# Substitutions in a two-helix minibinder against an Actinomycetota GNAT family N-acetyltransferase

Target, a GNAT family N-acetyltransferase from Actinomycetota (possibly one domain of it): MNGLAPLPEITVRPQETDDGERLRRLFDRLSPETVYRRFFTLFPAPPPSVLRHLGAVDHCDHEGLVALEGDEIVAVARWDRPGEGGPRAAELSILVEDAWQHRGLGRALMGLLVAEAARRRVTSLSAVILTENRPARRLATSLGPPTSVEMDGPVTHLTFALASS

Starting design, a 63-residue minibinder: MSRFDYKNYQDIMMAEFYLEMVEDALENHPEYLSEETKRRLERIAEALERLVERIRERARRRR

Here is the predicted structure of the unmutated complex.
């Protein structure tokens, strides 16, 4: 189990199919603003479709890295791709619990995820984010220069090329 | 027949996932939303619809 150097109380591992309850508890701790930034809307409680989306992992087309404090997931970074054996393009997402934001955790977790995507021969990454989500935009630019940036009012679509080995 | 561009397919699916959630909030849970939040969500939905259309248009042109 690898700890993150600037956050020694945090460990990182691949997301597992039995993380469902940990993810539900994480969602329950999120502020409305964090929910809005991640899911583009607000809910009184996480709908089943959101929990299914966050919990879907097959370690191939749907992969996640989770950061834990003890038994609690405090951040998750994911890639998702269409499946069917082959696209080298993936969509990225990141969710960090409010108490752990602004400490470099999102950047560290995303860096590990992108390195793993490259190892698995992913060649293109994309993200759809709210234009006003400055932390997510800064995190995305830390991946390198995007090949495409499309800002359309409140929604921004970013694309990045990954060099293959 | 051209190869299907799976990158465009995934981006469409994610944009439609977000769009469905925004539309559900506007239609089925309006009492949880301030007027400012409703206007914000409507602008997001419109932008997501435009994103989907742009991606579909690019996919047609690449064939």
């Amino acid at each position: 189990m690898n700890g993150l150097a600037p956050l020694p109380e945090i460990t990182v591992r691949p997301q597992e199919t039995d993380d469902g309850e940990r993810l539900r508890r994480l969602f329950d701790r999120l502020s409305p603003e964090t929910v809005y930034r991640r899911f583009f809307t607000l809910f009184p409680a996480p709908p089943p479709s959101v929990l299914r989306h966050l919990g879907a992992v097959d370690h191939c087309d749907h992969e996640g890295l989770v950061a834990l404090e003890g038994d609690e997931i405090v951040a998750v970074a994911r890639w998702d791709r269409p499946g069917e054996g082959g696209p080298r393009a993936a969509e990225l997402s990141i969710l960090v619990e409010d108490a752990w934001q602004h400490r470099g955790l999102g950047r560290a977790l995303m860096g590990l995820l992108v390195a793993e995507a490259a190892r698995r021969r992913v060649t293109s990454l994309s993200a759809v984010i709210l234009t006003e989500n400055r932390p997510a935009r800064r995190l995305a630019t830390s991946l390198g220069p995007p090949t495409s940036v499309e800002m359309d009012g409140p929604v921004t679509h970013l694309t990045f090329a990954l060099a293959s080995s | 027949m051209s190869r299907f561009d799976y990158k465009n397919y995934q981006d469409i699916m994610m944009a439609e996932f977000y769009l469905e959630m925004v539309e559900d909030a506007l239609e089925n849970h309006p009492e949880y939303l301030s007027e400012e939040t409703k206007r914000r969500l409507e602008r997001i939905a419109e932008a997501l619809e435009r994103l989907v259309e742009r991606i579909r248009e690019r996919a047609r042109r690449r064939r």

The structures and binding effects described here were all computed by structure-based prediction; none was measured.

## The far end of helix 2

The first design carried one substitution, R58M, in helix 2 of the binder. It scored above the starting design in predicted affinity and became the working design. R58 had formed a salt bridge with the target's E150, whereas M58 made no steady contact with the target. Losing that pair may have cost little because the binder's R54 also bridged E150, along with D152. The predicted pose shifted too: the backbone of the binder's M14 gained a hydrogen bond to the target's E91, while Q10 lost its packing on D80 and R81, and D11 lost its hydrogen bond to S126. The contacts do not show which of these changes lay behind the gain.

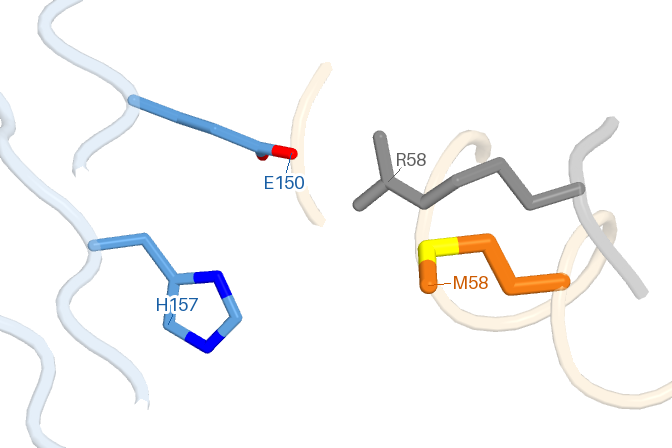
R58M in close-up, with the old side chain in gray, the new one in orange and the target's E150 and H157 in blue. Here and below, any dashes link polar atoms that lie close in one sampled model; the text counts only contacts that most of the models share.

## The start and middle of helix 1

The next design tested M14E, near the start of helix 1. Predicted affinity fell sharply, and the working design was kept. M14 had packed on the target's H53 and E91, and its backbone had hydrogen-bonded to E91. With E14 in place the model settled on no reliable pose, so there were no new contacts to compare. A likely reason for the fall is charge: the substitution put a negative side chain where the binder had lain against the acidic E91.

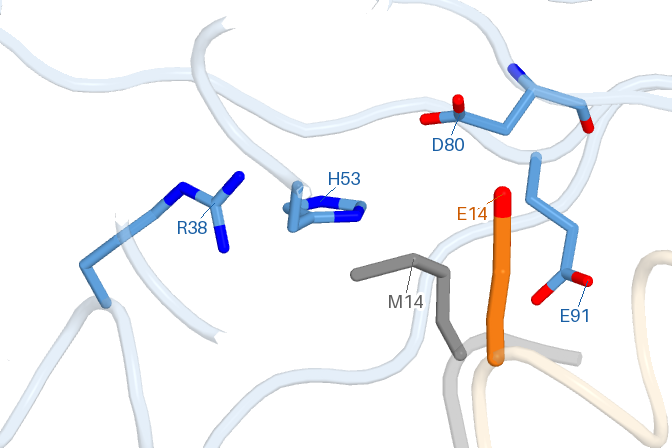
M14E, laid onto the earlier design's pose, with the target's R38, H53, D80 and E91.

M21A followed, further along the same helix. It left predicted affinity essentially unchanged and was not carried forward. In the working design M21 had packed on the target's V50; the much smaller A21 packed on F43 instead. One modest hydrophobic contact had replaced another, which may be why the prediction hardly moved. At this point the long methionine side chain appeared dispensable, though its removal brought no benefit by itself.

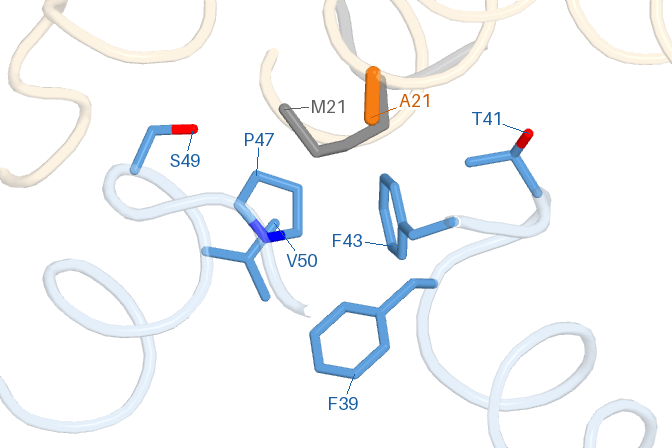
M21A in close-up, with the target's F39, T41, F43, P47, S49 and V50.

## The N-terminal loop and its junction with helix 1

In the binder's N-terminal loop, Y9D was tried next. The design was predicted to bind about as well as the working design, which stayed in place. Y9 had packed on the target's S49, and D9 had no steady contact with the target. Elsewhere, the binder's A25 came to pack on T41, while R54 lost its salt bridge with D152. The small contact given up by Y9 was probably worth little in this pose, since losing it did not lower the prediction.

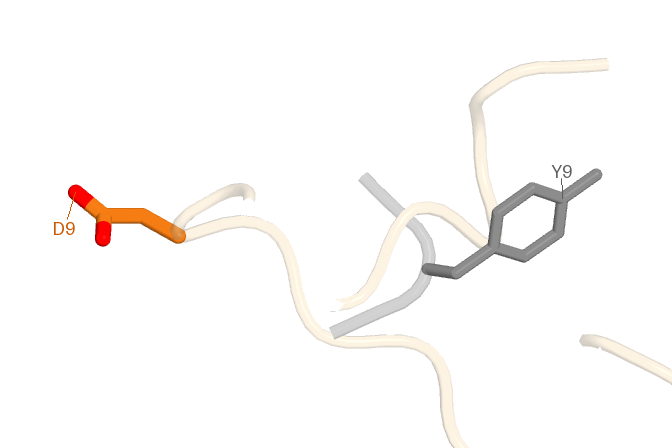
Y9D, with the old binder laid onto the new pose; no target residue is close enough to be drawn.

Three substitutions in helix 1 were then combined: M13Y + F17L + Y18K. The design scored below the working design in predicted affinity and was set aside. M13 had only grazed the target's E84 and E91, and Y13 packed on P82 and E91. F17 had packed on F39, V50 and H53; L17 kept the last two but lost F39. Y18 had packed on F39, F40 and V128, whereas K18 kept only F40, gained a hydrogen bond to the backbone of V128 and sat close to the target's R38. Two positive charges near each other probably did not help, but the combination could not show how the loss was divided. Binder residues further away also lost contacts, among them R54's salt bridge with D152.

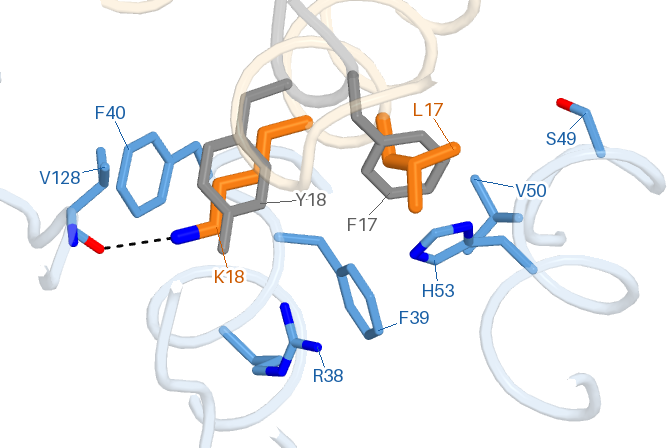
Y18K and F17L in close-up, with the target's R38, F39, F40, S49, V50, H53 and V128.

M13Y was also tested alone. It produced no real change in predicted affinity, and the working design was retained. M13 had touched the target's E84 and E91 only lightly, while Y13 packed on P82 and E84. The larger aromatic side chain therefore found more to rest against at the edge of the interface, without a predicted benefit. Because M13Y was neutral here, the fall seen with the triple substitution more likely came from F17L, Y18K or the two together.

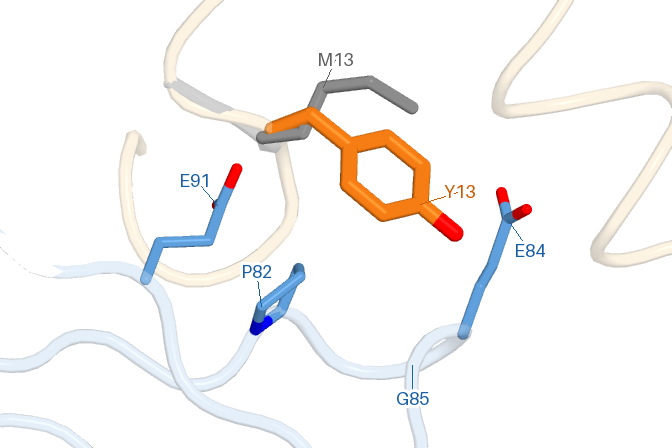
M13Y in close-up, with the target's P82, E84, G85 and E91.

## The turn between the helices and the inner face of helix 1

Y32L altered the loop joining the binder's two helices. It was expected to reduce affinity, and the working design did not change. Y32 had packed on three target residues, L42, F43 and P44, and L32 had no steady contact with any of them. The smaller, non-aromatic side chain apparently could not replace tyrosine on this hydrophobic patch. R54 also lost its salt bridge with D152, but the same loss had accompanied the neutral Y9D, so it is a weak explanation for the fall.

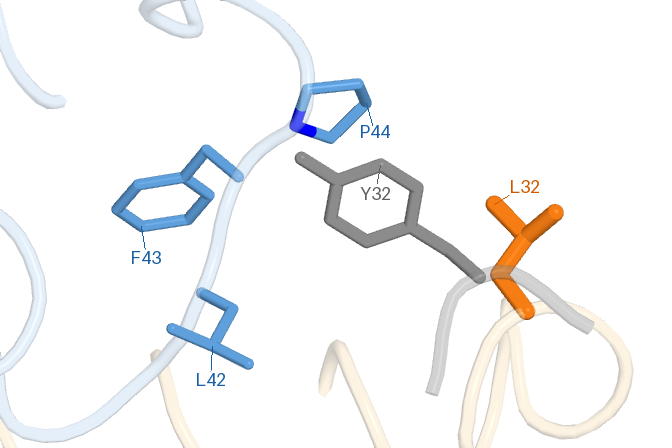
Y32L in close-up, with the target's L42, F43 and P44.

V22L was a conservative substitution on helix 1, one hydrophobic residue for another. Even so, the design scored far below the working design in predicted affinity and was dropped. V22 had packed on the target's F40. For L22 the model gave no reliable pose, so the fate of that contact is unknown. Leucine is the bulkier residue, and the space beside F40 may have been too tight for it.

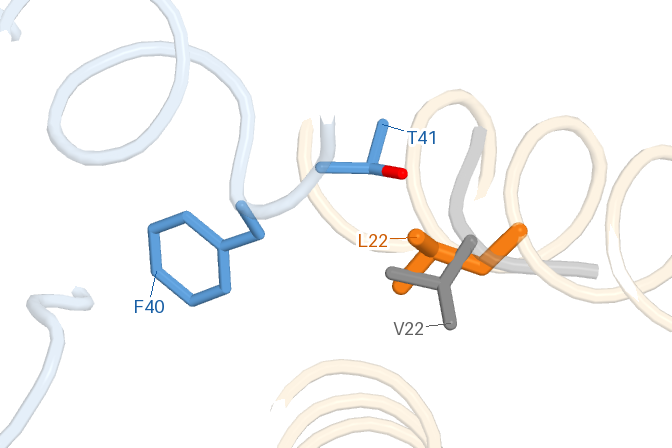
V22L, laid onto the earlier design's pose, with the target's F40 and T41.

F17P placed a proline within helix 1. Predicted affinity dropped by a large margin, and the substitution was not kept. F17 had packed on the target's F39, V50 and H53; P17 retained only H53. The pose shifted, and the binder's I55 lost its packing on H157 while R54 lost its bridge to D152. New contacts, including a hydrogen bond from E20 to S49, did not make up for this. Proline generally disrupts a helix, which probably added to the loss of the aromatic ring.

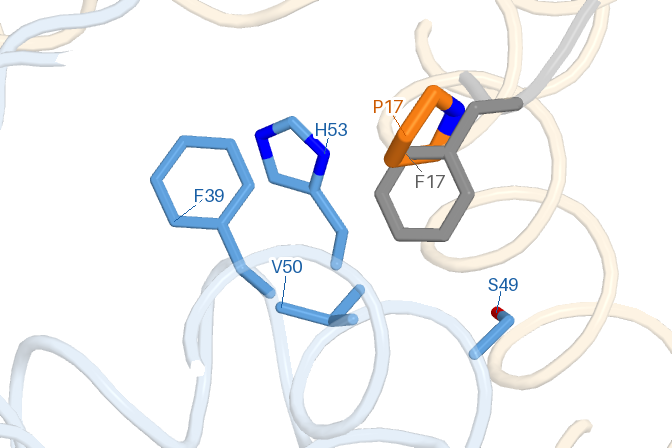
F17P in close-up, with the target's F39, S49, V50 and H53.

## Helix 2 beside the acidic strand

R54F replaced a charged residue of helix 2 with an aromatic one. The predicted loss of affinity was large, and the working design stood. R54 had formed salt bridges with both E150 and D152 of the target, and F54 left the model without a reliable pose. An uncharged ring cannot pair with two acidic residues, which is the likeliest reason for the fall. R58M had also removed an arginine facing E150, but in that design R54 was still present.

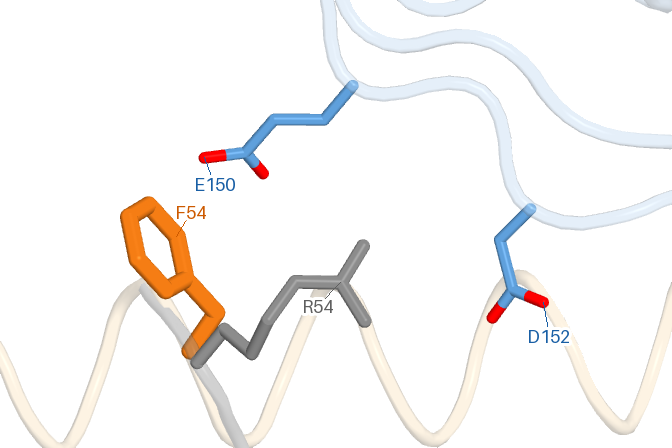
R54F, laid onto the earlier design's pose, with the target's E150 and D152.

## The loop entering helix 1

The next design combined I12G + M13Y + M21A. Its predicted affinity rose plainly above that of the working design, which it replaced. I12 had made no steady contact, and G12 only grazed the target's E91. Y13 now packed on H53, H62 and D80, and its backbone hydrogen-bonded to E91. A21 lightly touched F39, T41 and V50. Elsewhere in the binder, Y6 gained packing on R52 and A56, and the backbone of K7 gained a hydrogen bond to H62. M13Y and M21A had each been neutral alone, so the gain came either from I12G or from the three acting together. Glycine is flexible and may have let the loop settle differently, but I12G was not tested by itself.

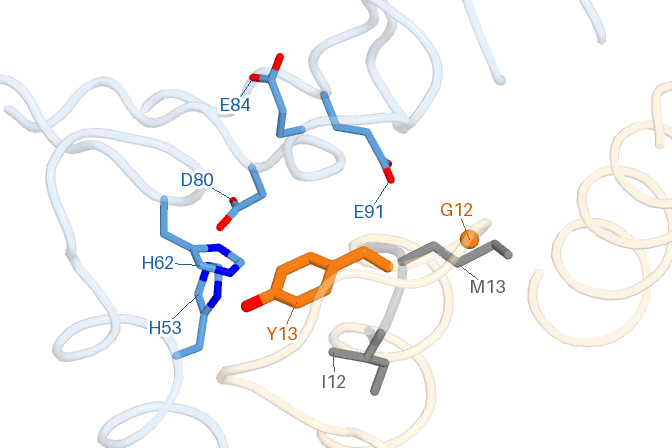
M13Y and I12G in close-up, with the target's H53, H62, D80, E84 and E91.

M14L returned to a position already tested, now in the new working design. It was expected to reduce affinity and was rejected. L14 kept the backbone hydrogen bond to the target's E91 and the packing on E91, but lost M14's packing on H53. The newly formed loop contacts also disappeared: Y6 with R52 and A56, and K7 with H62. Leucine is as hydrophobic as methionine but shorter, so reach may have mattered here as well as polarity.

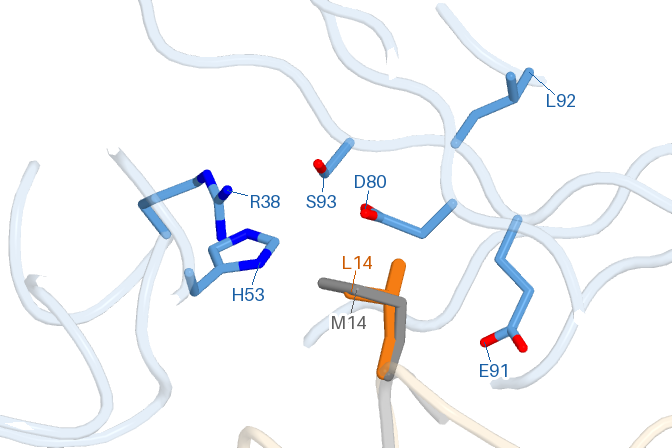
M14L in close-up, with the target's R38, H53, D80, E91, L92 and S93.

## From the N-terminal loop to the F40 contact

Y6M + L33K + R40Q changed two loops and helix 2 at once. The design scored far below the working design in predicted affinity, and none of the three was adopted. Y6 had packed on the target's R52 and A56, and M6 made no steady contact. L33 had only grazed L42, and K33 did not reach the target reliably. R40 had packed on Y36, which Q40 merely brushed, along with P154. K7's hydrogen bond to H62 and Y13's packing on H62 were lost as well. The loss of tyrosine's broad ring at position 6 is a plausible contributor, but the three effects cannot be separated.

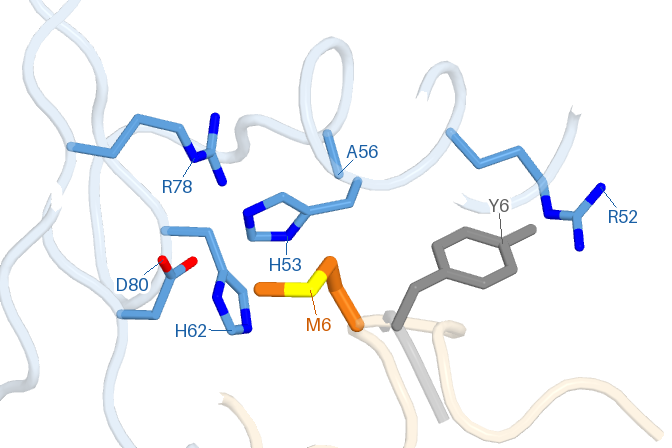
Y6M in close-up, with the target's R52, H53, A56, H62, R78 and D80.

Y18K was then examined alone. Predicted affinity fell steeply, and Y18 was retained. Y18 had packed on the target's F39, F40 and V128. K18 held on to F40 and gained a hydrogen bond to the backbone of V128, but its positive charge lay close to R38. Exchanging an aromatic ring for a charge that R38 would repel probably outweighed the new hydrogen bond. Several loop contacts were lost too, including Y6 with R52 and K7 with H62.

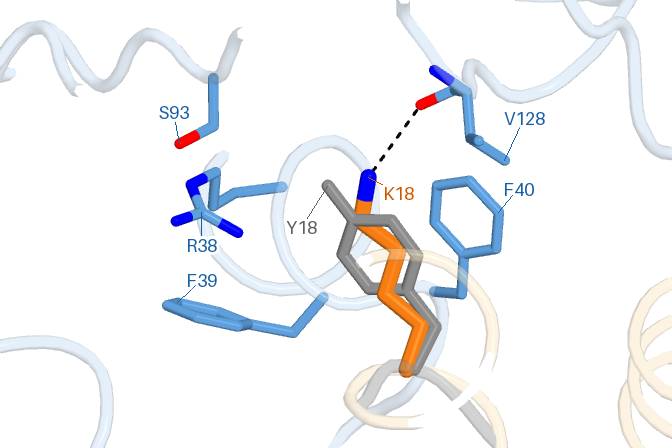
Y18K in close-up, with the target's R38, F39, F40, S93 and V128.

V22A tested a smaller residue where leucine had been tried before. It was predicted to bind far more weakly than the working design, which was left unaltered. V22 had packed on the target's F40, and the model found no dependable pose with A22. Since both a larger and a smaller hydrophobic residue failed at this position, the prediction appears sensitive to side-chain size beside F40.

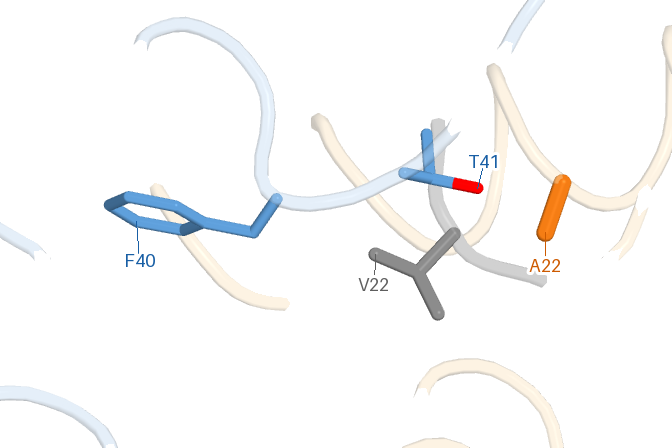
V22A in close-up, with the target's F40 and T41.

## The rim of the interface

R43K, on helix 2, exchanged one positively charged residue for another. Predicted affinity was about the same, and the substitution was not carried forward. R43 had packed on the target's P154, while K43 only skimmed it. Charge was preserved and just one light contact was weakened, which fits the lack of any clear effect.

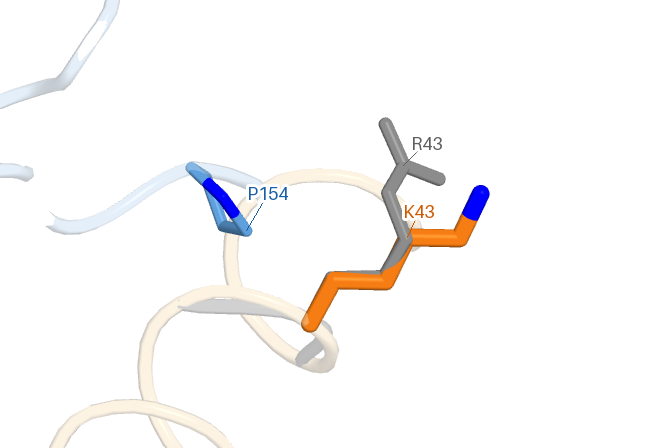
R43K in close-up, with the target's P154.

A25R introduced a long, charged side chain on helix 1. The design scored below the working design in predicted affinity and was discarded. A25 had barely met the target's T41 and L42, whereas R25 packed on T41 and hydrogen-bonded to the backbone of L42. These local gains came with losses in the N-terminal loop: Y6 from R52, K7 from H62 and Y9 from E91. The larger residue may have disturbed how the rest of the binder sat, although the contacts do not prove it.

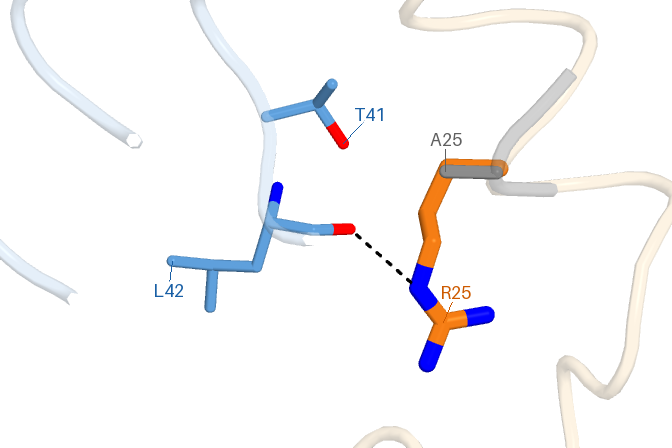
A25R in close-up, with the target's T41 and L42.

## The helix 2 core and the outer contacts

I44F enlarged a hydrophobic side chain in the middle of helix 2. The result was a large predicted loss of affinity, and I44 remained. Both I44 and F44 packed on the same four target residues, Y36, F40, L130 and P154, so the local contacts do not explain the fall. The bulkier ring may have fitted less comfortably among them. Further away, K7 lost its hydrogen bond to H62, and Y9 lost its packing on D80 and R81.

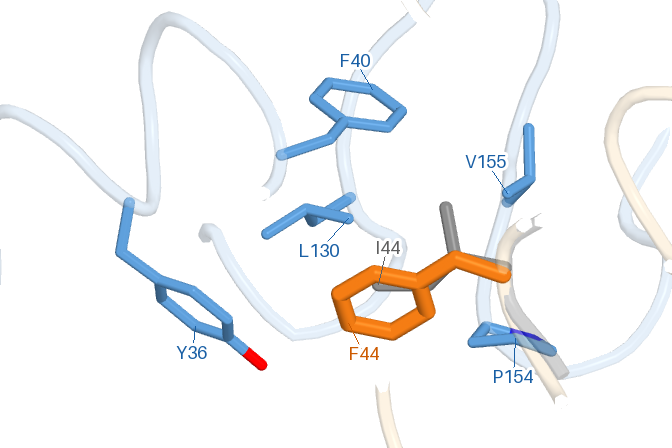
I44F in close-up, with the target's Y36, F40, L130, P154 and V155.

Y6R + F17Y + I55M brought together one loop substitution and one in each helix. Predicted affinity fell, and the working design was kept. Y6 had packed on the target's R52 and A56, while R6 only brushed R52, a residue of like charge. Y17 kept F17's packing on F39, V50 and H53 and added a hydrogen bond to the backbone of V50. M55 packed on H157, as I55 had. Position 6 thus showed the clearest local loss, but the design did not isolate it. The loop also rearranged, with K7 losing H62 and Y9 losing D80 and R81.

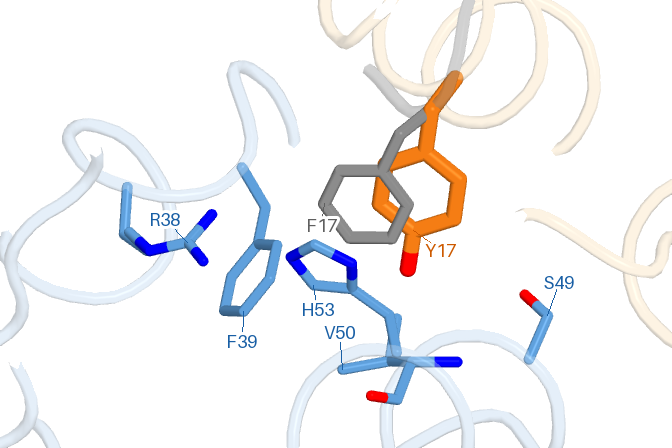
F17Y in close-up, with the target's R38, F39, S49, V50 and H53.

## The resulting design

The best design overall was the one that combined I12G + M13Y + M21A with the earlier R58M. Its predicted affinity was far above that of the starting design.

Final design: MSRFDYKNYQDGYMAEFYLEAVEDALENHPEYLSEETKRRLERIAEALERLVERIREMARRRR

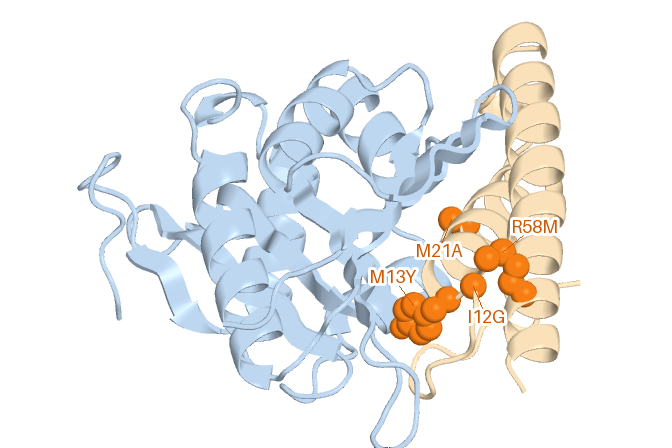
The whole final complex, with the target in pale blue, the binder in pale orange and the side chains that differ from the start as orange spheres.

## What this target wants from a binder

The predictions favor a hydrophobic, partly aromatic surface on helix 1, set against the target's F39, F40, V50, H53 and V128. Y18 should stay aromatic and uncharged, because lysine there approached R38. V22 should keep its size, as both leucine and alanine failed. At position 17 an aromatic ring looks suitable and proline should be avoided; leucine and tyrosine appeared only in mixed designs, so their own effects remain open. M14 suits its place beside H53 and E91 better than leucine or, especially, glutamate.

On helix 2, I44 favors a compact hydrophobic side chain over a phenylalanine. R54 needs its positive charge to face E150 and D152, whereas the arginine at position 58 could be given up. Between the helices, Y32 should keep its ring against L42, F43 and P44.

In the N-terminal loop, tyrosine at position 6 appears useful against R52 and A56, but both replacements came with other substitutions. The combination of G12, Y13 and A21 is favored as a set, with the contribution of G12 alone unknown. At the rim, R43 tolerates lysine, while A25 is better left small. New local contacts were no guarantee of a better prediction: Y18K and A25R each gained a hydrogen bond and still fell.